User: The target is a nuclear transport factor 2 family protein from Flavobacteriaceae.

Target sequence: MTKINIQADCNNAPKKEFLKDFNIAFASADTDFLLNHVDENIQWTIYGDKKIEGKKHFEKAILEMKNYVADEMNIFTIITHGVEAAVNGSMKIKDSIYNFCDIYQFKSLGVKPLQKCILMLSKKIRP

Starting minibinder: SKELEAKLKKKVKEIMKRVGKNPELAEDAKRAEALVEELEKTKDPEEREILINEIGAILGAVMLEGGFSEKEVEEFFKLLVEILQSQ

Structure prediction before any mutation:
Amino acid sequence: MTKINIQADCNNAPKKEFLKDFNIAFASADTDFLLNHVDENIQWTIYGDKKIEGKKHFEKAILEMKNYVADEMNIFTIITHGVEAAVNGSMKIKDSIYNFCDIYQFKSLGVKPLQKCILMLSKKIRP
Amino acid sequence: SKELEAKLKKKVKEIMKRVGKNPELAEDAKRAEALVEELEKTKDPEEREILINEIGAILGAVMLEGGFSEKEVEEFFKLLVEILQSQ
């Protein structure tokens, strides 16, 4: 079970609460949650790696995540501006620590679905 | 490297100038500028990595809401990755 530490203040903001839940689902490989909260035309850019377009390709990519359930996740900062948002934090997966910065775009001023996700700055921290 | 961190500092000032009319974005950009100053004083690689990730999150959101193109955001993140790799 993933240990969750939230330093970010969600301030009862629905978008911040959603992004918290989305990242927890990512860390725990809750693929049903992830799939139910992205747009049919979701674009997922993994900087320096690949671009994934469409919900079908998104689903294939996140199914691989079941091999990488995190032991621990920290969420440090959640920022929202209109339909744009960002989250940074860290995850411990097996013997590695990863720091991440994810940029999100919602389809509308509402909470969901996500239309874009840009994963940036994923680096393995040595012991 | 000192050259890469000087580029980062210059880029943050450019971002601040472009979003200066929006108080919330300007406030976040100023917070990121303070983190860049802290990064310059920090030697521990793990602490530096955490600072760089926080700078990226703040300014990534600021830039997209502030009307920067996705290409501009990607170029900024490339600079951050270069700083990480120079450690």

All structures and effects on binding here are computed predictions, not measurements.

Binder N53, on helix 3, rests against target N99. What does N53H do?

Model: It gives a predicted gain and becomes the incumbent, the design that further mutations build on. H53 hydrogen-bonds to the target's N99 backbone and S122, and contacts N99, F100, C101 and M120. The ring's broader reach probably outweighs a lost contact between binder A57 and target N88.

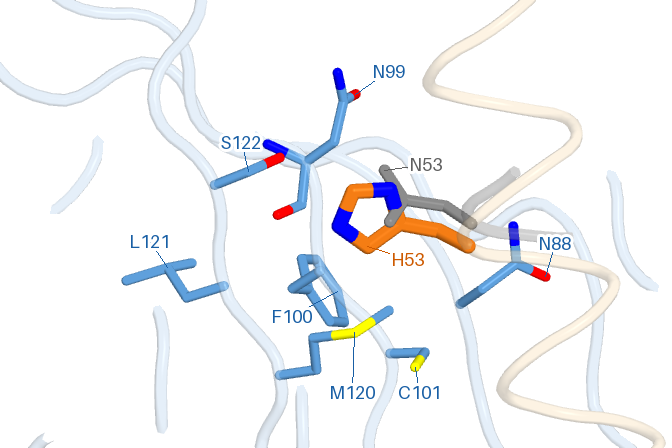
N53H, with the old side chain gray, the new one orange, and target residues including N99, C101, M120 and S122 blue. Here and below, any dashes link polar atoms that lie close in one sampled model; the text goes by what most predictions agree on, which may be fewer bonds.

User: A57, on helix 3, grazes target A86, V87, N88, C101 and I103. How does A57W fare?

Model: The predicted loss is large, and the mutant has no reliable placement on the target. Tryptophan probably cannot fit so close to the strands.

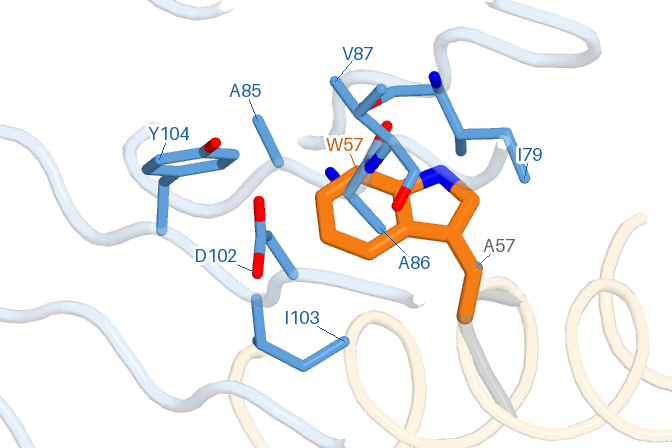
A57W overlaid on the earlier pose, near target A86, V87 and I103.

User: What about E54D+A61S+E74Y? E54 hydrogen-bonds to target T77 and contacts N88, A61 skims the target around A85, and E74 brushes target Y47.

Model: The calculation strongly disfavors it. No dependable complex emerges, and the blame cannot be assigned to any one mutation.

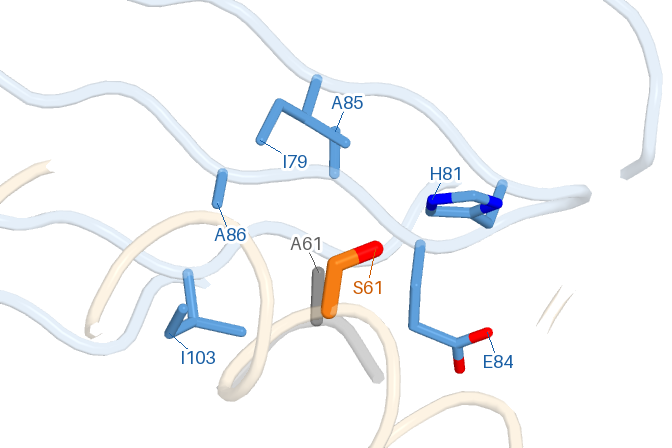
A61S beside target I79, H81, E84, A85 and A86.

User: D28, on helix 2, hydrogen-bonds to target H81. What happens with D28N?

Model: It is predicted to weaken binding, leaving the binder's placement uncertain. The neutral amide may be a poorer partner for that histidine while offering nothing in exchange.

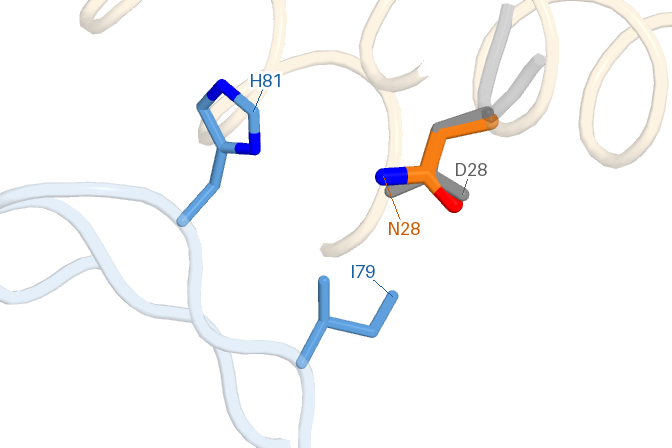
D28N with target I79 and H81.

User: And F77H? On helix 4, F77 lies against target Y47, C101, I103, I118 and M120.

Model: This is predicted to be deleterious, with no trustworthy bound arrangement. A smaller, more polar ring probably suits this hydrophobic patch less well.

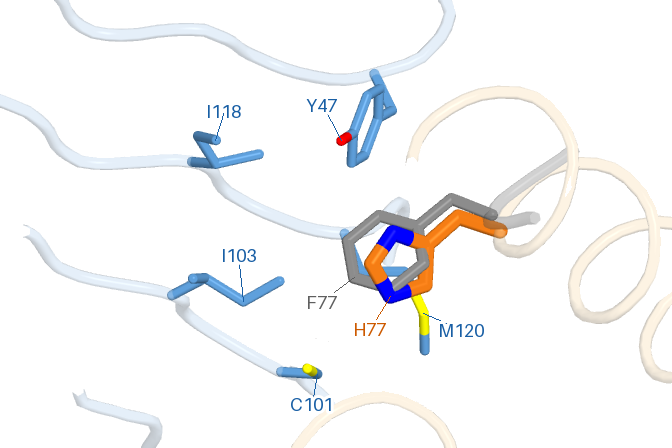
F77H among target Y47, C101, I103, I118 and M120.

User: How about E54D+L64R+E65D? E54 meets target T77 and N88, L64 target E84 and I103, and E65 target H81 and E84.

Model: A large predicted loss follows, without a convincing complex. Shortened acids may lose their reach, or arginine may sit poorly by target I103, but these effects cannot be separated.

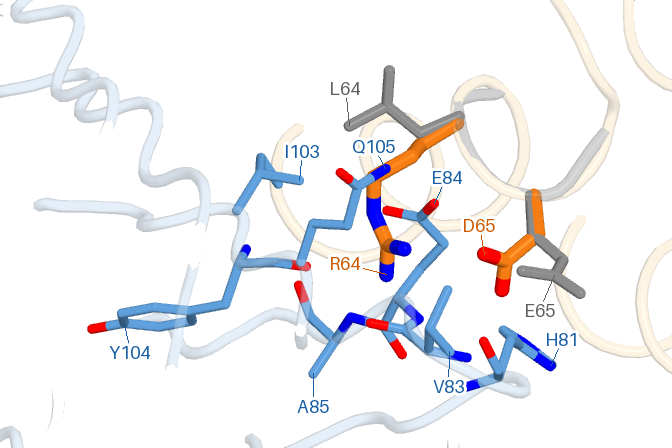
L64R+E65D overlaid on the earlier pose, near target H81, E84 and I103.

User: L25, on helix 2, leans on target H81. What does L25R do?

Model: It is predicted to diminish binding. R25 makes no lasting target contact, so losing leucine's nonpolar contact with the histidine is the likely cost.

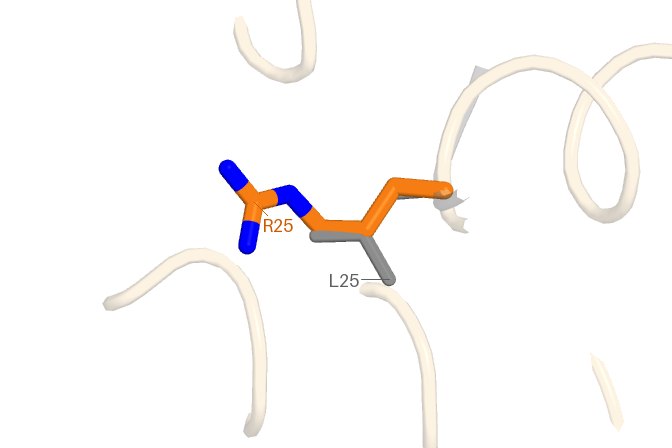
L25R with the old binder overlaid on the new pose and no target residue close enough to draw.

User: What of E46D+E49Q+G60F? E46 forms a salt bridge with target K124, E49 hydrogen-bonds to target N99, and G60 just reaches target I103.

Model: The set is predicted to be neutral, so the incumbent stays. D46 keeps the bridge, Q49 keeps its bond while adding the target's K123 backbone and I125, and F60 meets target C101 and I103. Losses elsewhere, including binder H53's bond to the target N99 backbone, may cancel these additions.

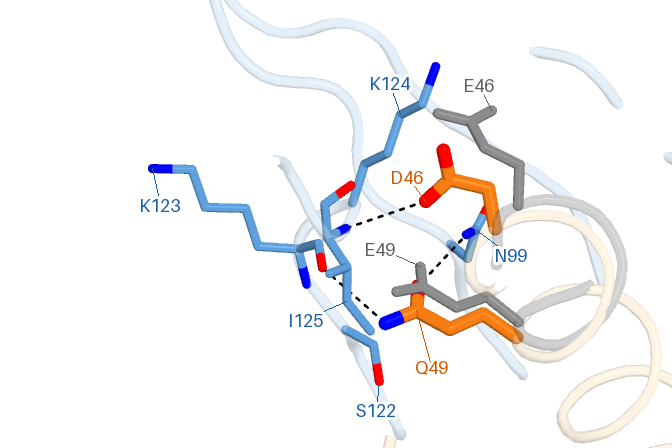
E46D+E49Q with target N99, K123, K124 and I125.

User: A61, on helix 3, lightly contacts target H81, E84, A85, A86 and I103. How does A61D fare?

Model: It is predicted to weaken binding sharply, and no reliable placement is found. The likely trouble is a charge buried on a largely nonpolar surface beside the target's acidic E84.

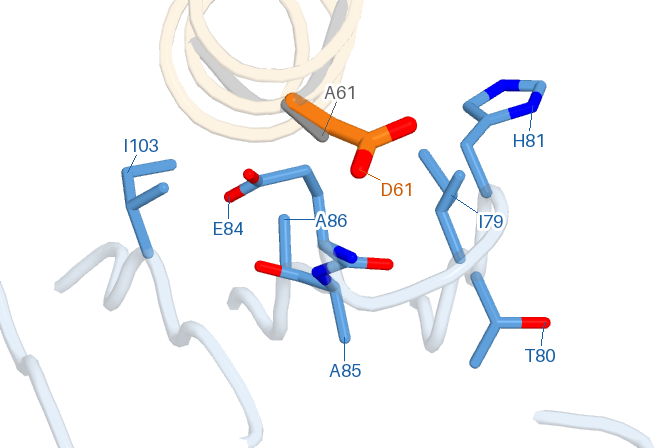
A61D overlaid on the earlier pose, near target I79, E84 and A86.

User: And A57F, at the alanine that grazes target A86, V87, N88, C101 and I103?

Model: This mutant is strongly disfavored by the calculation and has no credible bound arrangement. Together with A57W, it suggests there is no room for an aromatic ring.

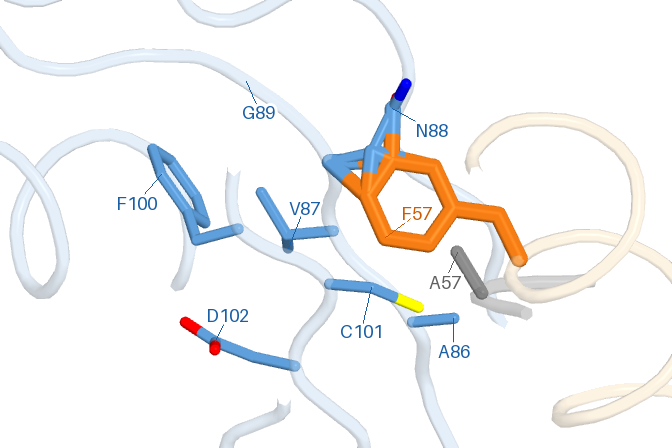
A57F with target A86, V87, N88 and C101.

User: V81, on helix 4, contacts target Y47 and M120. What happens with V81M?

Model: It is predicted to strengthen binding and is carried forward. M81 lies against target M120, while binder E49 gains a hydrogen bond to target S122. Flexible methionine may let the helices settle better, though its own contacts do not explain the gain.

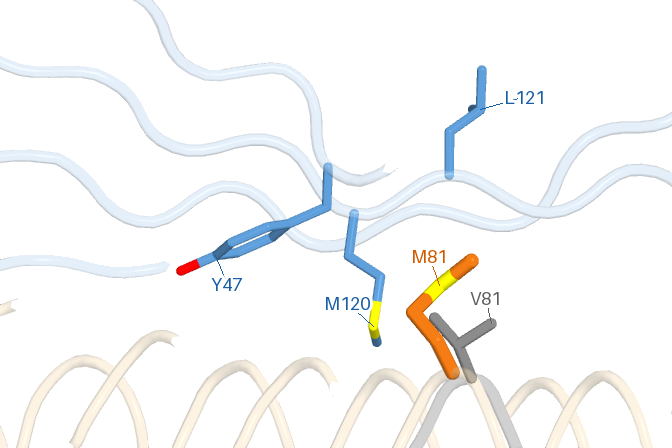
V81M beside target Y47, M120 and L121.

User: What about E24P+E46R+L64I? E24 brushes target H81, E46 contacts target K124, and L64 rests on target E84 and I103.

Model: The predicted loss is large. P24 and I64 retain the old contacts, but R46 has no stable partner. Repulsion from target K124 or proline's strain on helix 2 could contribute, though neither is tested alone.

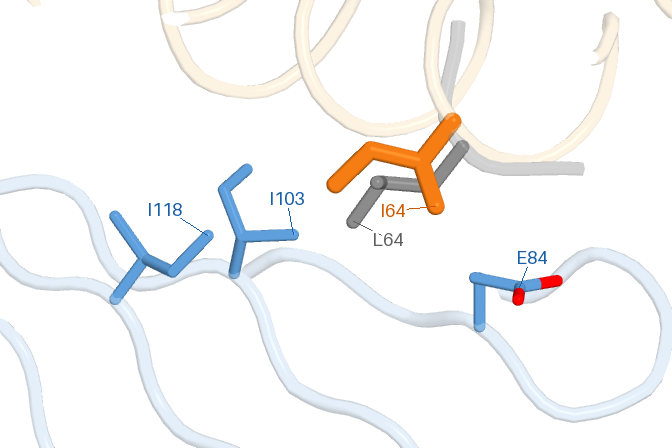
L64I with target E84, I103 and I118.

User: How does A61L fare? The alanine only skims target I79, H81, E84, A85, A86 and I103.

Model: The calculation favors it, making it the new incumbent. L61 sits firmly against target I79, H81, E84, A85 and A86, although binder E65 and F77 lose contact with target E84 and C101, respectively. Leucine probably fills spare room without aspartate's charge.

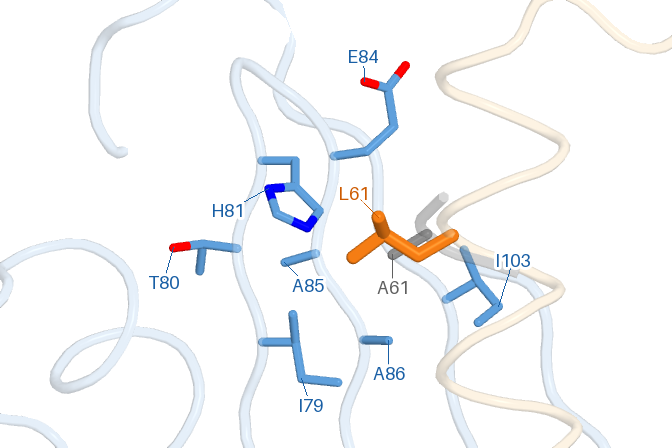
A61L among target I79, H81, E84, A85 and A86.

User: E49, on helix 3, hydrogen-bonds to target N99. What does E49D do?

Model: It is predicted to boost binding and is kept. D49 hydrogen-bonds to target N99 and S122 and touches K124. Binder E46 gains a bond to target N99, while binder H53 loses its bond to target S122. The shorter acid seems to fit this polar cluster better.

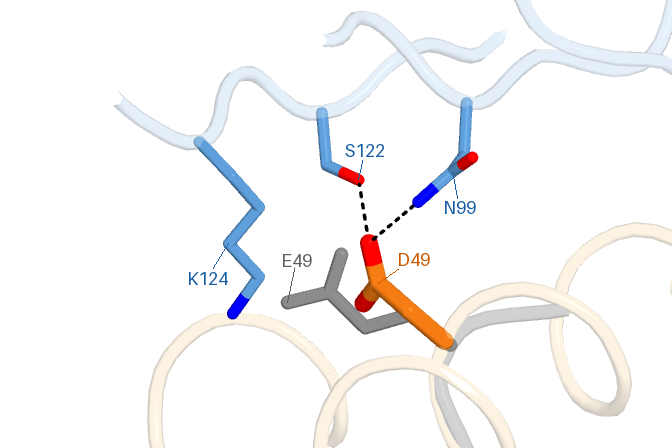
E49D with target N99, S122 and K124.

User: And D28Y+P45E+L84I? D28 hydrogen-bonds to target H81, P45 has no persistent target contact, and L84 touches target M120 and S122.

Model: The combination is predicted to be beneficial, and all three join the incumbent. Y28 covers target I79 and hydrogen-bonds to the T80 backbone, E45 forms a salt bridge with target K124, and I84 retains target S122. Both the ring and the charge pair may help, but neither can be credited alone.

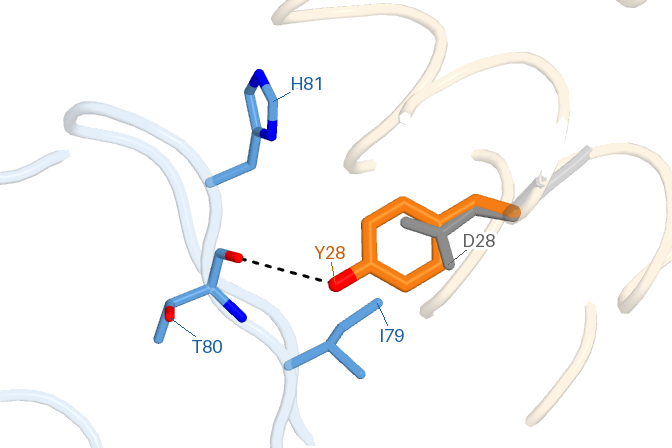
D28Y beside target I79, T80 and H81.

User: E65, on helix 3, touches target H81 and the like-charged E84. What happens with E65R?

Model: Predicted binding is essentially unchanged, so the incumbent stands. R65 forms a salt bridge with target E84, but binder Y28 and L61 lose their hold on target T80, and binder L25 leaves target H81. Those shifts may offset the better charge pairing.

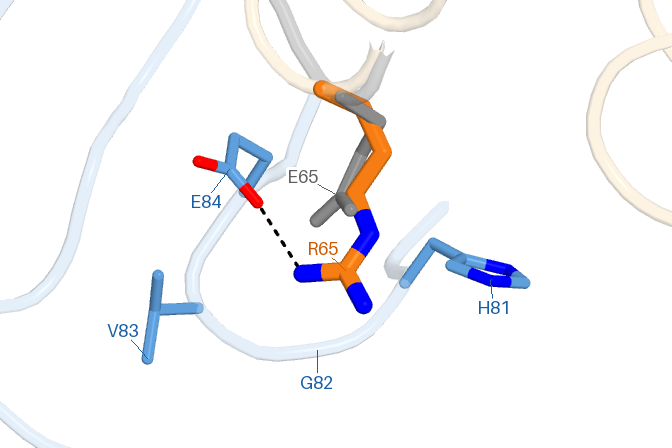
E65R with target H81, G82, V83 and E84.

User: Which design is best overall?

Model: The one carrying D28Y+P45E+E49D+N53H+A61L+V81M+L84I, a large predicted gain over the start with a confidently modelled interface.

Final sequence: SKELEAKLKKKVKEIMKRVGKNPELAEYAKRAEALVEELEKTKDEEERDILIHEIGAILGLVMLEGGFSEKEVEEFFKLLMEIIQSQ

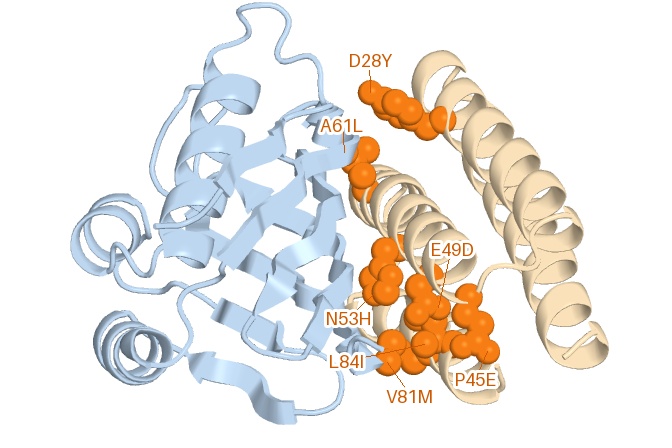
The final complex, with the target pale blue, the binder pale orange and side chains that differ from the start as orange spheres.

User: What does this target want from a binder?

Model: The predictions favor nonpolar side chains fitted to its strands. On helix 3, that means leucine at 61 against target I79, A85 and A86, flanked by binder I58 and L64. On helix 4, it means phenylalanine at 77 and methionine at 81 over the target's Y47 and M120 patch.

Around this core, they favor histidine at binder 53, bonded to the target N99 backbone, and a short acid at binder 49 near target K124. Binder E45 and E46 join that polar cluster, and binder E54 bonds to target T77, though none is tested singly. Near target I79 to H81, leucine suits binder 25, while binder 28 accepts aspartate or, as part of a combination, tyrosine.

In the binder, the predictions argue against aromatic bulk in place of A57, an acid at 61, histidine at 77, arginine at 25 and asparagine at 28. An added salt bridge, as at 65, need not bring a predicted gain when neighboring contacts are lost.